Engineer: The target is 5-formyltetrahydrofolate cyclo-ligase from Bacillota.

Target sequence: MDKNTLRKEILSQRKAMSLEEVNKKSDQVTDLLLSSEYYKNAKNIMAYIDFRNEVKTERLIKTALKDKKNIIIPISVVETRQLILSQLLDYDNELESGTYGILEPKKEFIREVEPSCIDLVLIPGVAFDRRGFRIGYGAGYYDRFLEKVDKSAPKIALSFELQMVSNAFEGPHDFPVDSIITENEVIICKR

Starting minibinder: SIIEKVLDEVVKNPDEDAVFMLLYAYELYPQDFSEEEKKELFELVEKRDYEKLKKFGYRKFRR

Here is the predicted structure of the unmutated complex.
């Protein structure tokens, strides 16, 4: 088995989830995150905006804003495959659909922040193993970004159980996450 | 199809992961590609222009 065969199998299975199943399991993941010490201790949370049956982040973002936490979202710089960080204040009014189908901040609501301020990172992917290594979407945006984040900031993957694999086929320079939260459990990654 | 053929050509090549992901995403979610994007995609696939296909993928999957 190789990375692209796993990507194909997992993305097909994730696409097959109904909206109801995605919503239910995303709520279970969100509940586990919100009850965790990671969430309780965080002030500046980098959260992705979900795309195509990823674990949904709308409720966790809205809850964090209500709890007076800062939500930081990524903006992709395609030419360099880097992420710029922007503070989000209002999920419903500050986002628009970009040309790529992912919600991004409207230009008037871009509030750029430095990666050093982040104290919790929520990470998407295609697959994860229990050691914390991930199979991403193949463009390396998060790998480049994670090099800039304080090593003490927890890196937490949000994943459905179907995205868990026995081996992520990591390279020697791949950056593992600290924990993976699925609809069923919080996995503390050991290496 | 030409997409499926090129998918099979790149599936085991780790240097072409972004091309694989772009083409497989098109198979799963063709409705997410505009008519202009489909035209660009098929032109690049016919040419096997992997450098431009990678950049196309970087635009579509910002992950």
């Amino acid at each position: 088995m190789d990375k692209n065969t796993l990507r194909k199998e997992i993305l097909s299975q994730r696409k097959a989830m109904s909206l109801e199943e995605v919503n239910k399991k995303s709520d279970q993941v969100t509940d586990l995150l919100l009850s965790s010490e990671y969430y309780k201790n965080a002030k500046n949370i980098m959260a992705y905006i979900d795309f195509r049956n990823e674990v949904k982040t709308e409720r966790l973002i809205k809850t964090a804003l209500k709890d007076k936490k800062n939500i930081i979202i990524p903006i992709s710089v395609v030419e360099t495959r880097q992420l710029i960080l922007s503070q989000l204040l209002d999920y419903d009014n500050e986002l628009e659909s970009g040309t790529y189908g992912i919600l991004e901040p409207k230009k008037e609501f871009i509030r750029e922040v430095e990666p050093s301020c982040i104290d919790l990172v929520l990470i998407p992917g295609v697959a994860f193993d229990r050691r914390g290594f991930r199979i991403g979407y193949g463009a390396g945006y998060y790998d480049r970004f994670l090099e800039k984040v304080d090593k003490s900031a927890p890196k937490i993957a949000l994943s459905f159980e179907l995205q868990m694999v026995s081996n992520a086929f990591e390279g020697p320079h791949d950056f593992p996450v600290d924990s993976i939260i699925t609809e069923n459990e919080v996995i503390i990654c050991k290496r | 199809s030409i997409i499926e053929k090129v998918l099979d050509e790149v599936v085991k090549n780790p240097d072409e992961d972004a091309v694989f992901m772009l083409l497989y995403a098109y198979e799963l979610y063709p409705q997410d590609f505009s008519e202009e994007e489909k035209k660009e995609l098929f032109e690049l696939v016919e040419k096997r222009d992997y450098e431009k296909l990678k950049k196309f993928g970087y635009r579509k999957f910002r992950r």

Analyst: Every structure and outcome here is computed by a model, not measured in an assay.

Engineer: The binder's L28, in helix 2, rests against the target's L11 and K15. Where does the L28V mutant stand relative to the starting design?

Analyst: Behind it in predicted binding. Valine keeps K15 but loses L11, and the binder's Y24 loses a hydrogen bond to the backbone of target K8. The shorter side chain probably cannot span this patch.

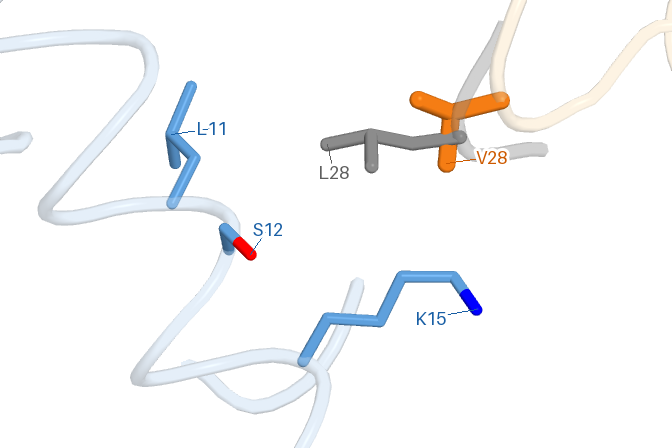
L28V beside target L11, S12 and K15, with the old side chain gray, the new one orange and target residues blue. The close-ups each come from a single predicted structure, whose polar contacts are dashed; the text follows the consensus of the predictions, so the two can differ.

Engineer: In helix 1, the binder's V11 makes a backbone hydrogen bond to target N4. Does V11D make a better binder?

Analyst: No, it is predicted to be about the same, so valine stays. The N4 bond goes and the aspartate sits near the like-charged target D2, apparently at little cost.

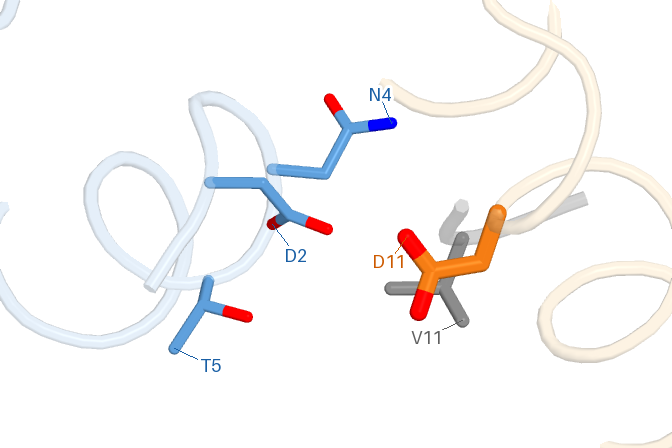
V11D with target D2, N4 and T5.

Engineer: V11Y+Y29D changes that valine again, along with the binder's loop residue Y29, which lies against target K15 and R52. Does it gain or lose affinity?

Analyst: It loses predicted affinity. Y11 keeps the N4 bond and adds packing and a hydrogen bond with target T5. D29 forms a salt bridge with K15 but leaves R52. Losing the ring that spans both may be the cost, though the mutations are not separated.

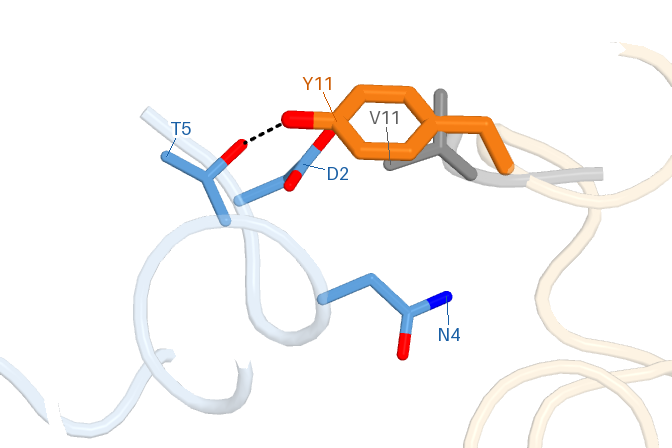
V11Y with target D2, N4 and T5.

Engineer: Binder D17 hydrogen-bonds to target N4 and forms a salt bridge with R7, while binder M21 touches target R7, L11 and Y137. Where does D17G+M21F stand against the best design so far?

Analyst: Behind it, as modelled. G17 only grazes the target and F21 loses R7, despite some new packing elsewhere. Losing hold of R7 is a plausible cause, and glycine may also loosen helix 2.

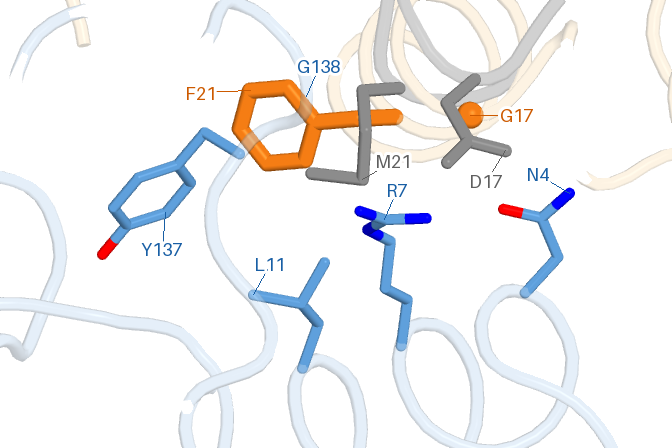
D17G+M21F among target N4, R7, L11, Y137 and G138.

Engineer: Binder F20 leans on target N4. Binder R62, in the tail, has a backbone hydrogen bond to target S76, packing with S76 and Y100, and a salt bridge to E104. Does F20D+R62I improve the binder?

Analyst: No, it is predicted to be far worse. The mutant cannot be placed reliably on the target, so there are no contacts to show which mutation is responsible.

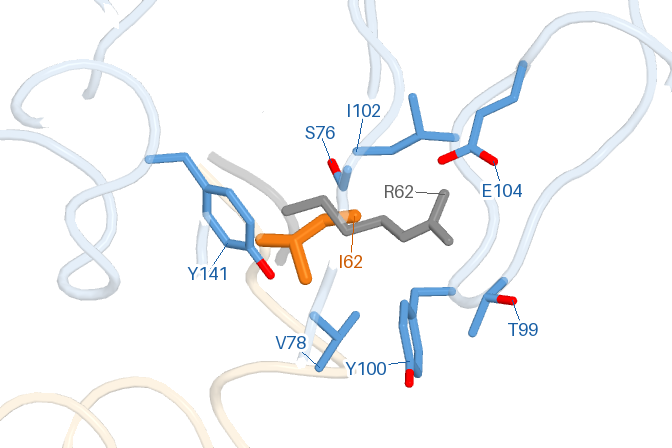
R62I near target S76, V78, Y100 and E104.

Engineer: Tell me whether R62Q, changing that same arginine alone, gains or loses affinity.

Analyst: Neither; predicted affinity is about unchanged, and arginine stays. Glutamine keeps the backbone bond and packing with target S76 while giving up Y100 and E104. The salt bridge thus looks dispensable, and its loss alone is unlikely to explain the previous mutant.

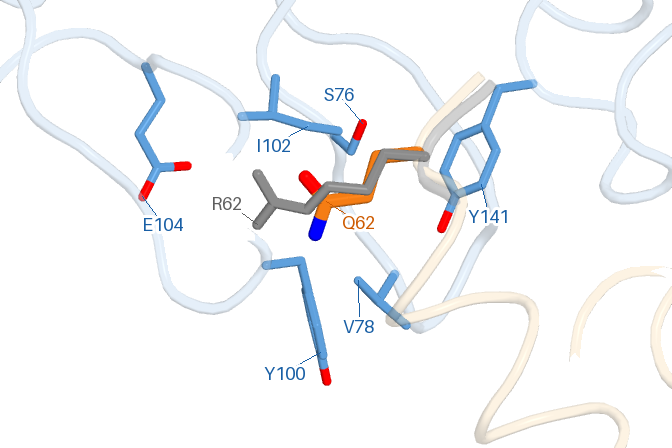
R62Q near target S76, V78, Y100 and E104.

Engineer: Binder Y24 touches target K8 and L11 and hydrogen-bonds to K8's backbone. Binder Y58, in helix 4, touches target R81 and A139, with a hydrogen bond to R81 and a backbone one to Y141. Where does Y24F+Y58K stand?

Analyst: Far behind in predicted binding, with no dependable placement. Lysine removes a ring and could be repelled by R81, but the missing hydroxyl at position 24 is not tested separately.

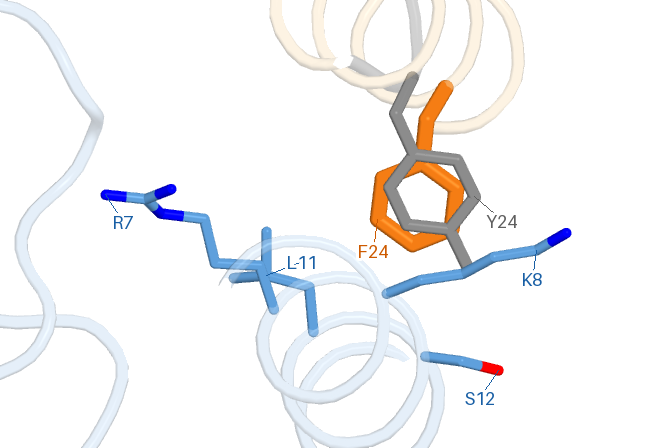
Y24F, overlaid on the earlier design's pose, with target R7, K8, L11 and S12.

Engineer: Y29Q+R62L replaces the binder's ring against target K15 and R52, and its arginine beside S76, Y100 and E104. Is this a better binder?

Analyst: No, a much worse one is predicted, and its position on the target is uncertain. Since R62Q is tolerated, suspicion falls on losing Y29, although leucine may suit position 62 less than a polar residue does.

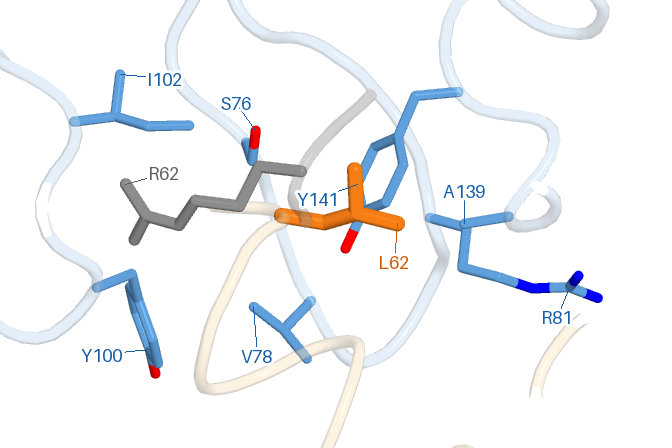
R62L, overlaid on the earlier design's pose, with target S76, V78 and Y100.

Engineer: Binder R63 nestles against target Y48, P124 and Y137, hydrogen-bonds to I49's backbone and pairs with E54. Does V11W+R63E, which also changes the valine by target N4, gain or lose affinity?

Analyst: It loses a great deal of predicted affinity, and no clear binding arrangement emerges. Reversing the charge beside the acidic E54 is the likelier cause, though tryptophan may contribute.

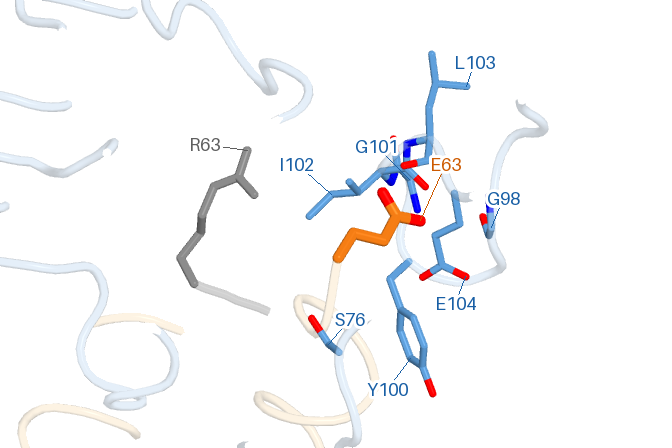
R63E, overlaid on the earlier design's pose, with target S76, Y100 and E104.

Engineer: Y24E+A25D changes the binder's tyrosine on target K8 and L11, and an alanine that just brushes target R52. How does it compare with the best design so far?

Analyst: It is computed to fall far behind, without a trustworthy placement. Nearby positive charges do not guarantee salt bridges. Two adjacent acids may sacrifice nonpolar packing, and aspartate is a poor helix former.

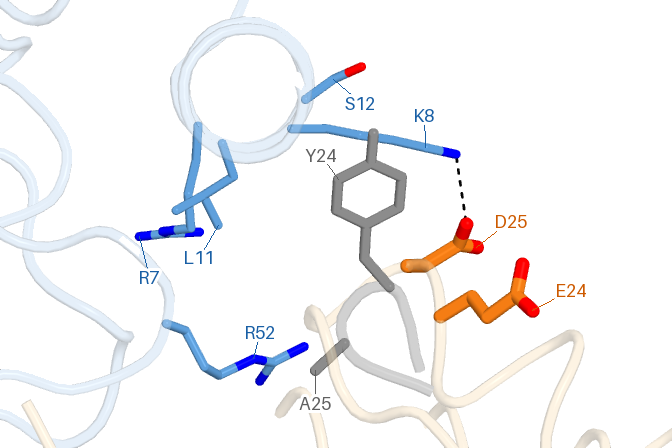
Y24E+A25D with target R7, K8, L11, S12 and R52.

Engineer: Binder R59 touches target V78. Does Y29Q+R59F, which also replaces the ring on target K15 and R52, make a better binder?

Analyst: No, the prediction is far worse, and the complex is too uncertain to read. Every mutant lacking Y29 has fallen behind, which suggests the ring matters, but each carries a second mutation.

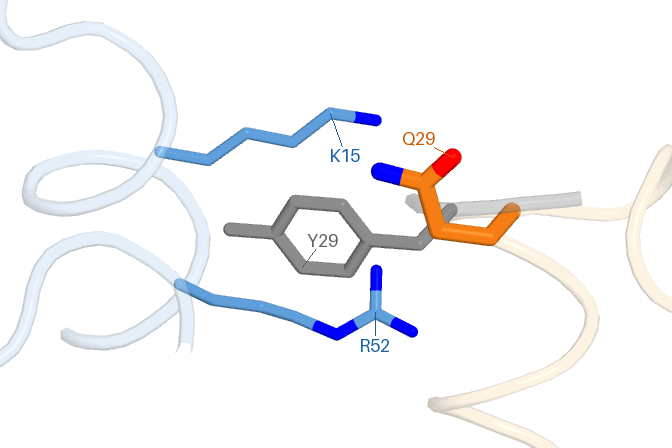
Y29Q beside target K15 and R52.

Engineer: Binder F33, in a loop, has no consistent target contact, while R63 sits by target Y48, E54 and Y137. Does F33E+R63Y gain or lose affinity?

Analyst: Predicted affinity drops sharply, with no settled placement. Tyrosine cannot replace arginine's salt bridge, and F33E might disturb the binder's own fold.

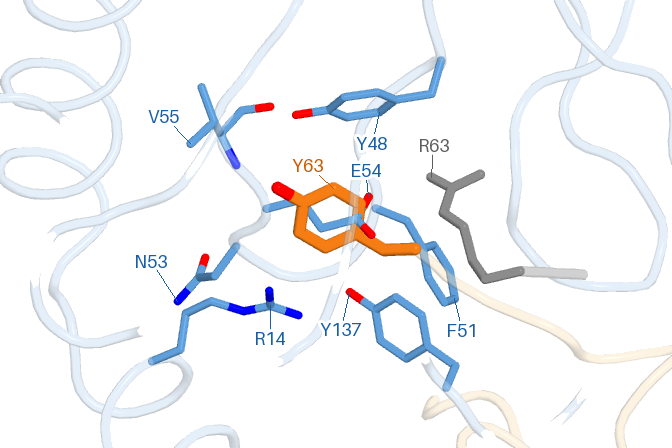
R63Y, overlaid on the earlier design's pose, with target Y48, F51, E54 and Y137.

Engineer: Y24L alone replaces the binder's tyrosine that touches target K8 and L11 and bonds to K8's backbone. Where does it stand?

Analyst: Ahead in predicted binding, so it becomes the best design so far. Leucine lies against K8 without the hydrogen bond, and both it and binder M21 lose target L11. That bond seems unnecessary, but these contacts do not explain the gain. Leucine may simply suit the helix better.

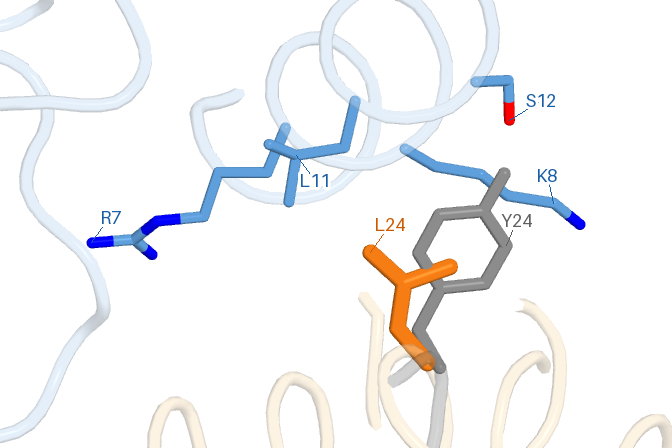
Y24L with target R7, K8, L11 and S12.

Engineer: With Y24L carried forward, binder F61 in helix 4 only skims target Y137. Does F61I make a better binder?

Analyst: No, it is predicted to be far worse, with no reliable placement. So light a contact does not explain so large a loss. Perhaps the branched isoleucine fits poorly among its present neighbours.

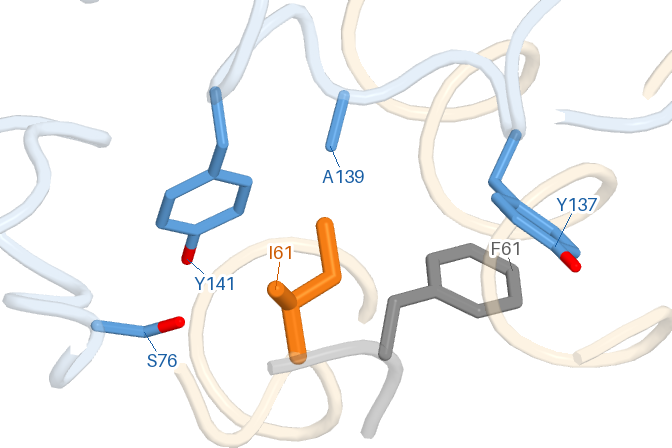
F61I, overlaid on the earlier design's pose, with target S76, Y137, A139 and Y141.

Engineer: Binder V11 now has both packing and a backbone bond with target N4, and binder K60 rests on target Y100. Does V11H+K60F gain or lose affinity?

Analyst: It gains predicted affinity, and both mutations are kept. H11 retains N4, hydrogen-bonds to target D2 and T5, and touches T5. F60 contacts target R52 as well as Y100. Elsewhere, binder L28 reaches target S12, binder F56 meets Y100, and binder R62 bonds to target T99. Histidine's polar ring and phenylalanine's broad face could each help.

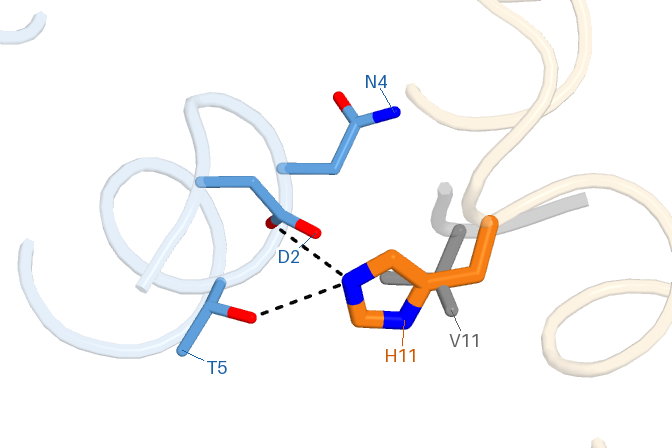
V11H with target D2, N4 and T5.

Engineer: R59K changes the binder's arginine against target V78. Where does it stand relative to the best design so far?

Analyst: About level in the prediction, so R59 stays. Lysine still touches V78, probably because either long side chain can supply that contact. Binder R62 loses its bond to target T99 without evident cost.

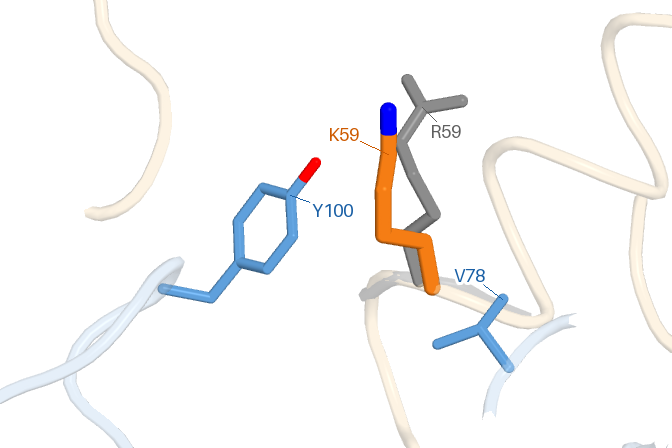
R59K beside target V78 and Y100.

Engineer: Binder L24 now touches target R7 and K8. Binder R63 bonds to target I49's backbone and E54, amid F51, P124 and Y137. Does L24M+R63D improve the binder?

Analyst: No, it is modelled as worse. M24 keeps only K8. D63 instead pairs with target R134, touches G136 and Y137, and bonds to Y137's backbone, while the binder loses some packing with target S12, Y100 and R52. The new salt bridge probably cannot replace arginine's fit, though methionine may share the blame.

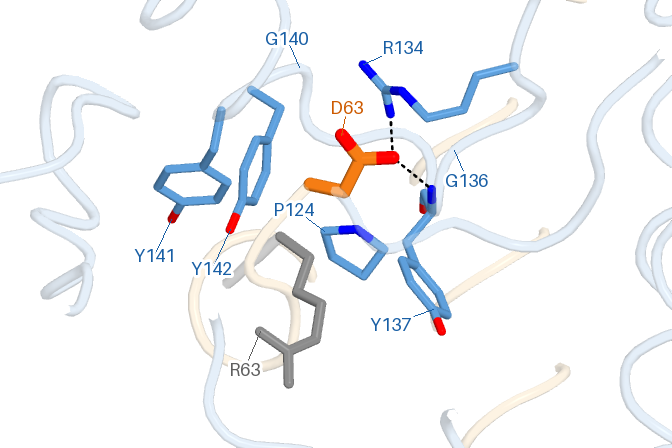
R63D among target P124, R134, G136 and Y137.

Engineer: In the best design so far, binder A25 has no lasting target contact and F61 lies against target Y137. Does A25L+F61I gain or lose affinity?

Analyst: It is predicted to gain, and both mutations are kept. L25 reaches target R52, I61 touches target Y137 and A139, and binder M21 regains target L11. Binder E37 and F56 leave target Y100, and F60 stops packing against R52. F61I alone was strongly disfavored, so its effect seems to depend on context. L25, or the H11 and F60 added since, could make the difference.

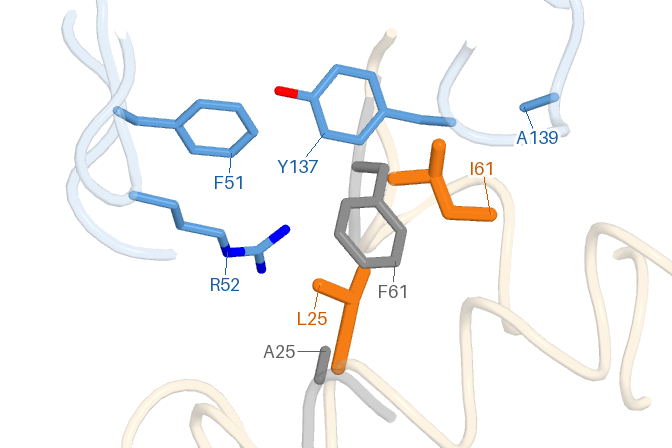
A25L+F61I with target F51, R52, Y137 and A139.

Engineer: Which design is best overall?

Analyst: The one carrying V11H+Y24L+A25L+K60F+F61I. It is predicted to bind far better than the start, with a confidently modelled interface.

Final sequence: SIIEKVLDEVHKNPDEDAVFMLLLLYELYPQDFSEEEKKELFELVEKRDYEKLKKFGYRFIRR

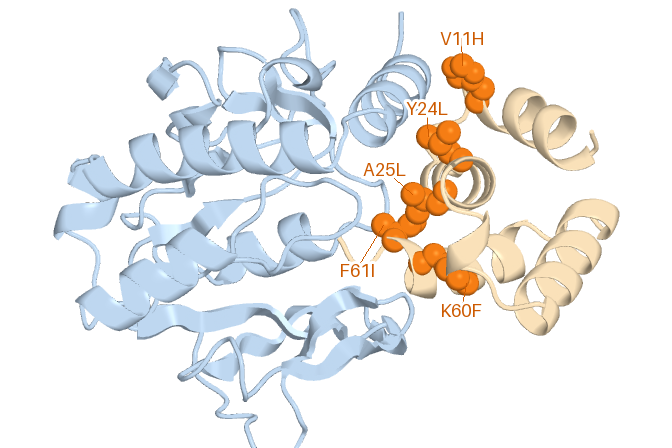
The final complex, with the target pale blue, the binder pale orange and side chains that differ from the start as orange spheres.

Engineer: What does this target want from a binder?

Analyst: Along the target's N-terminal helix, the predictions favor polar contacts at one end: binder H11 with target D2, N4 and T5, and an acidic D17 with target N4 and R7. Further along, they favor the binder's nonpolar M21, L24, L25 and L28 and aromatic Y29 against target L11 and the long side chains of R7, K8, K15 and the loop residue R52. Binder D32 adds a salt bridge to R52.

At the binder's other end, they favor aromatic Y58 by target R81, aromatic F60 by target Y100, and a hydrophobic residue at 61 by target Y137, chosen to suit its neighbours. Arginine is preferred at 63, engaging target I49 and E54. Binder positions 59 and 62 tolerate lysine and glutamine, respectively.

The predictions argue against shortening binder L28, stripping away D17, losing the rings at 29 or 58, replacing R63, or putting acids at 20, 24 and 25, however basic the facing surface. Apart from L28, those warnings come from paired mutations, as does the support for H11, L25, F60 and I61, so each residue's own share remains an inference.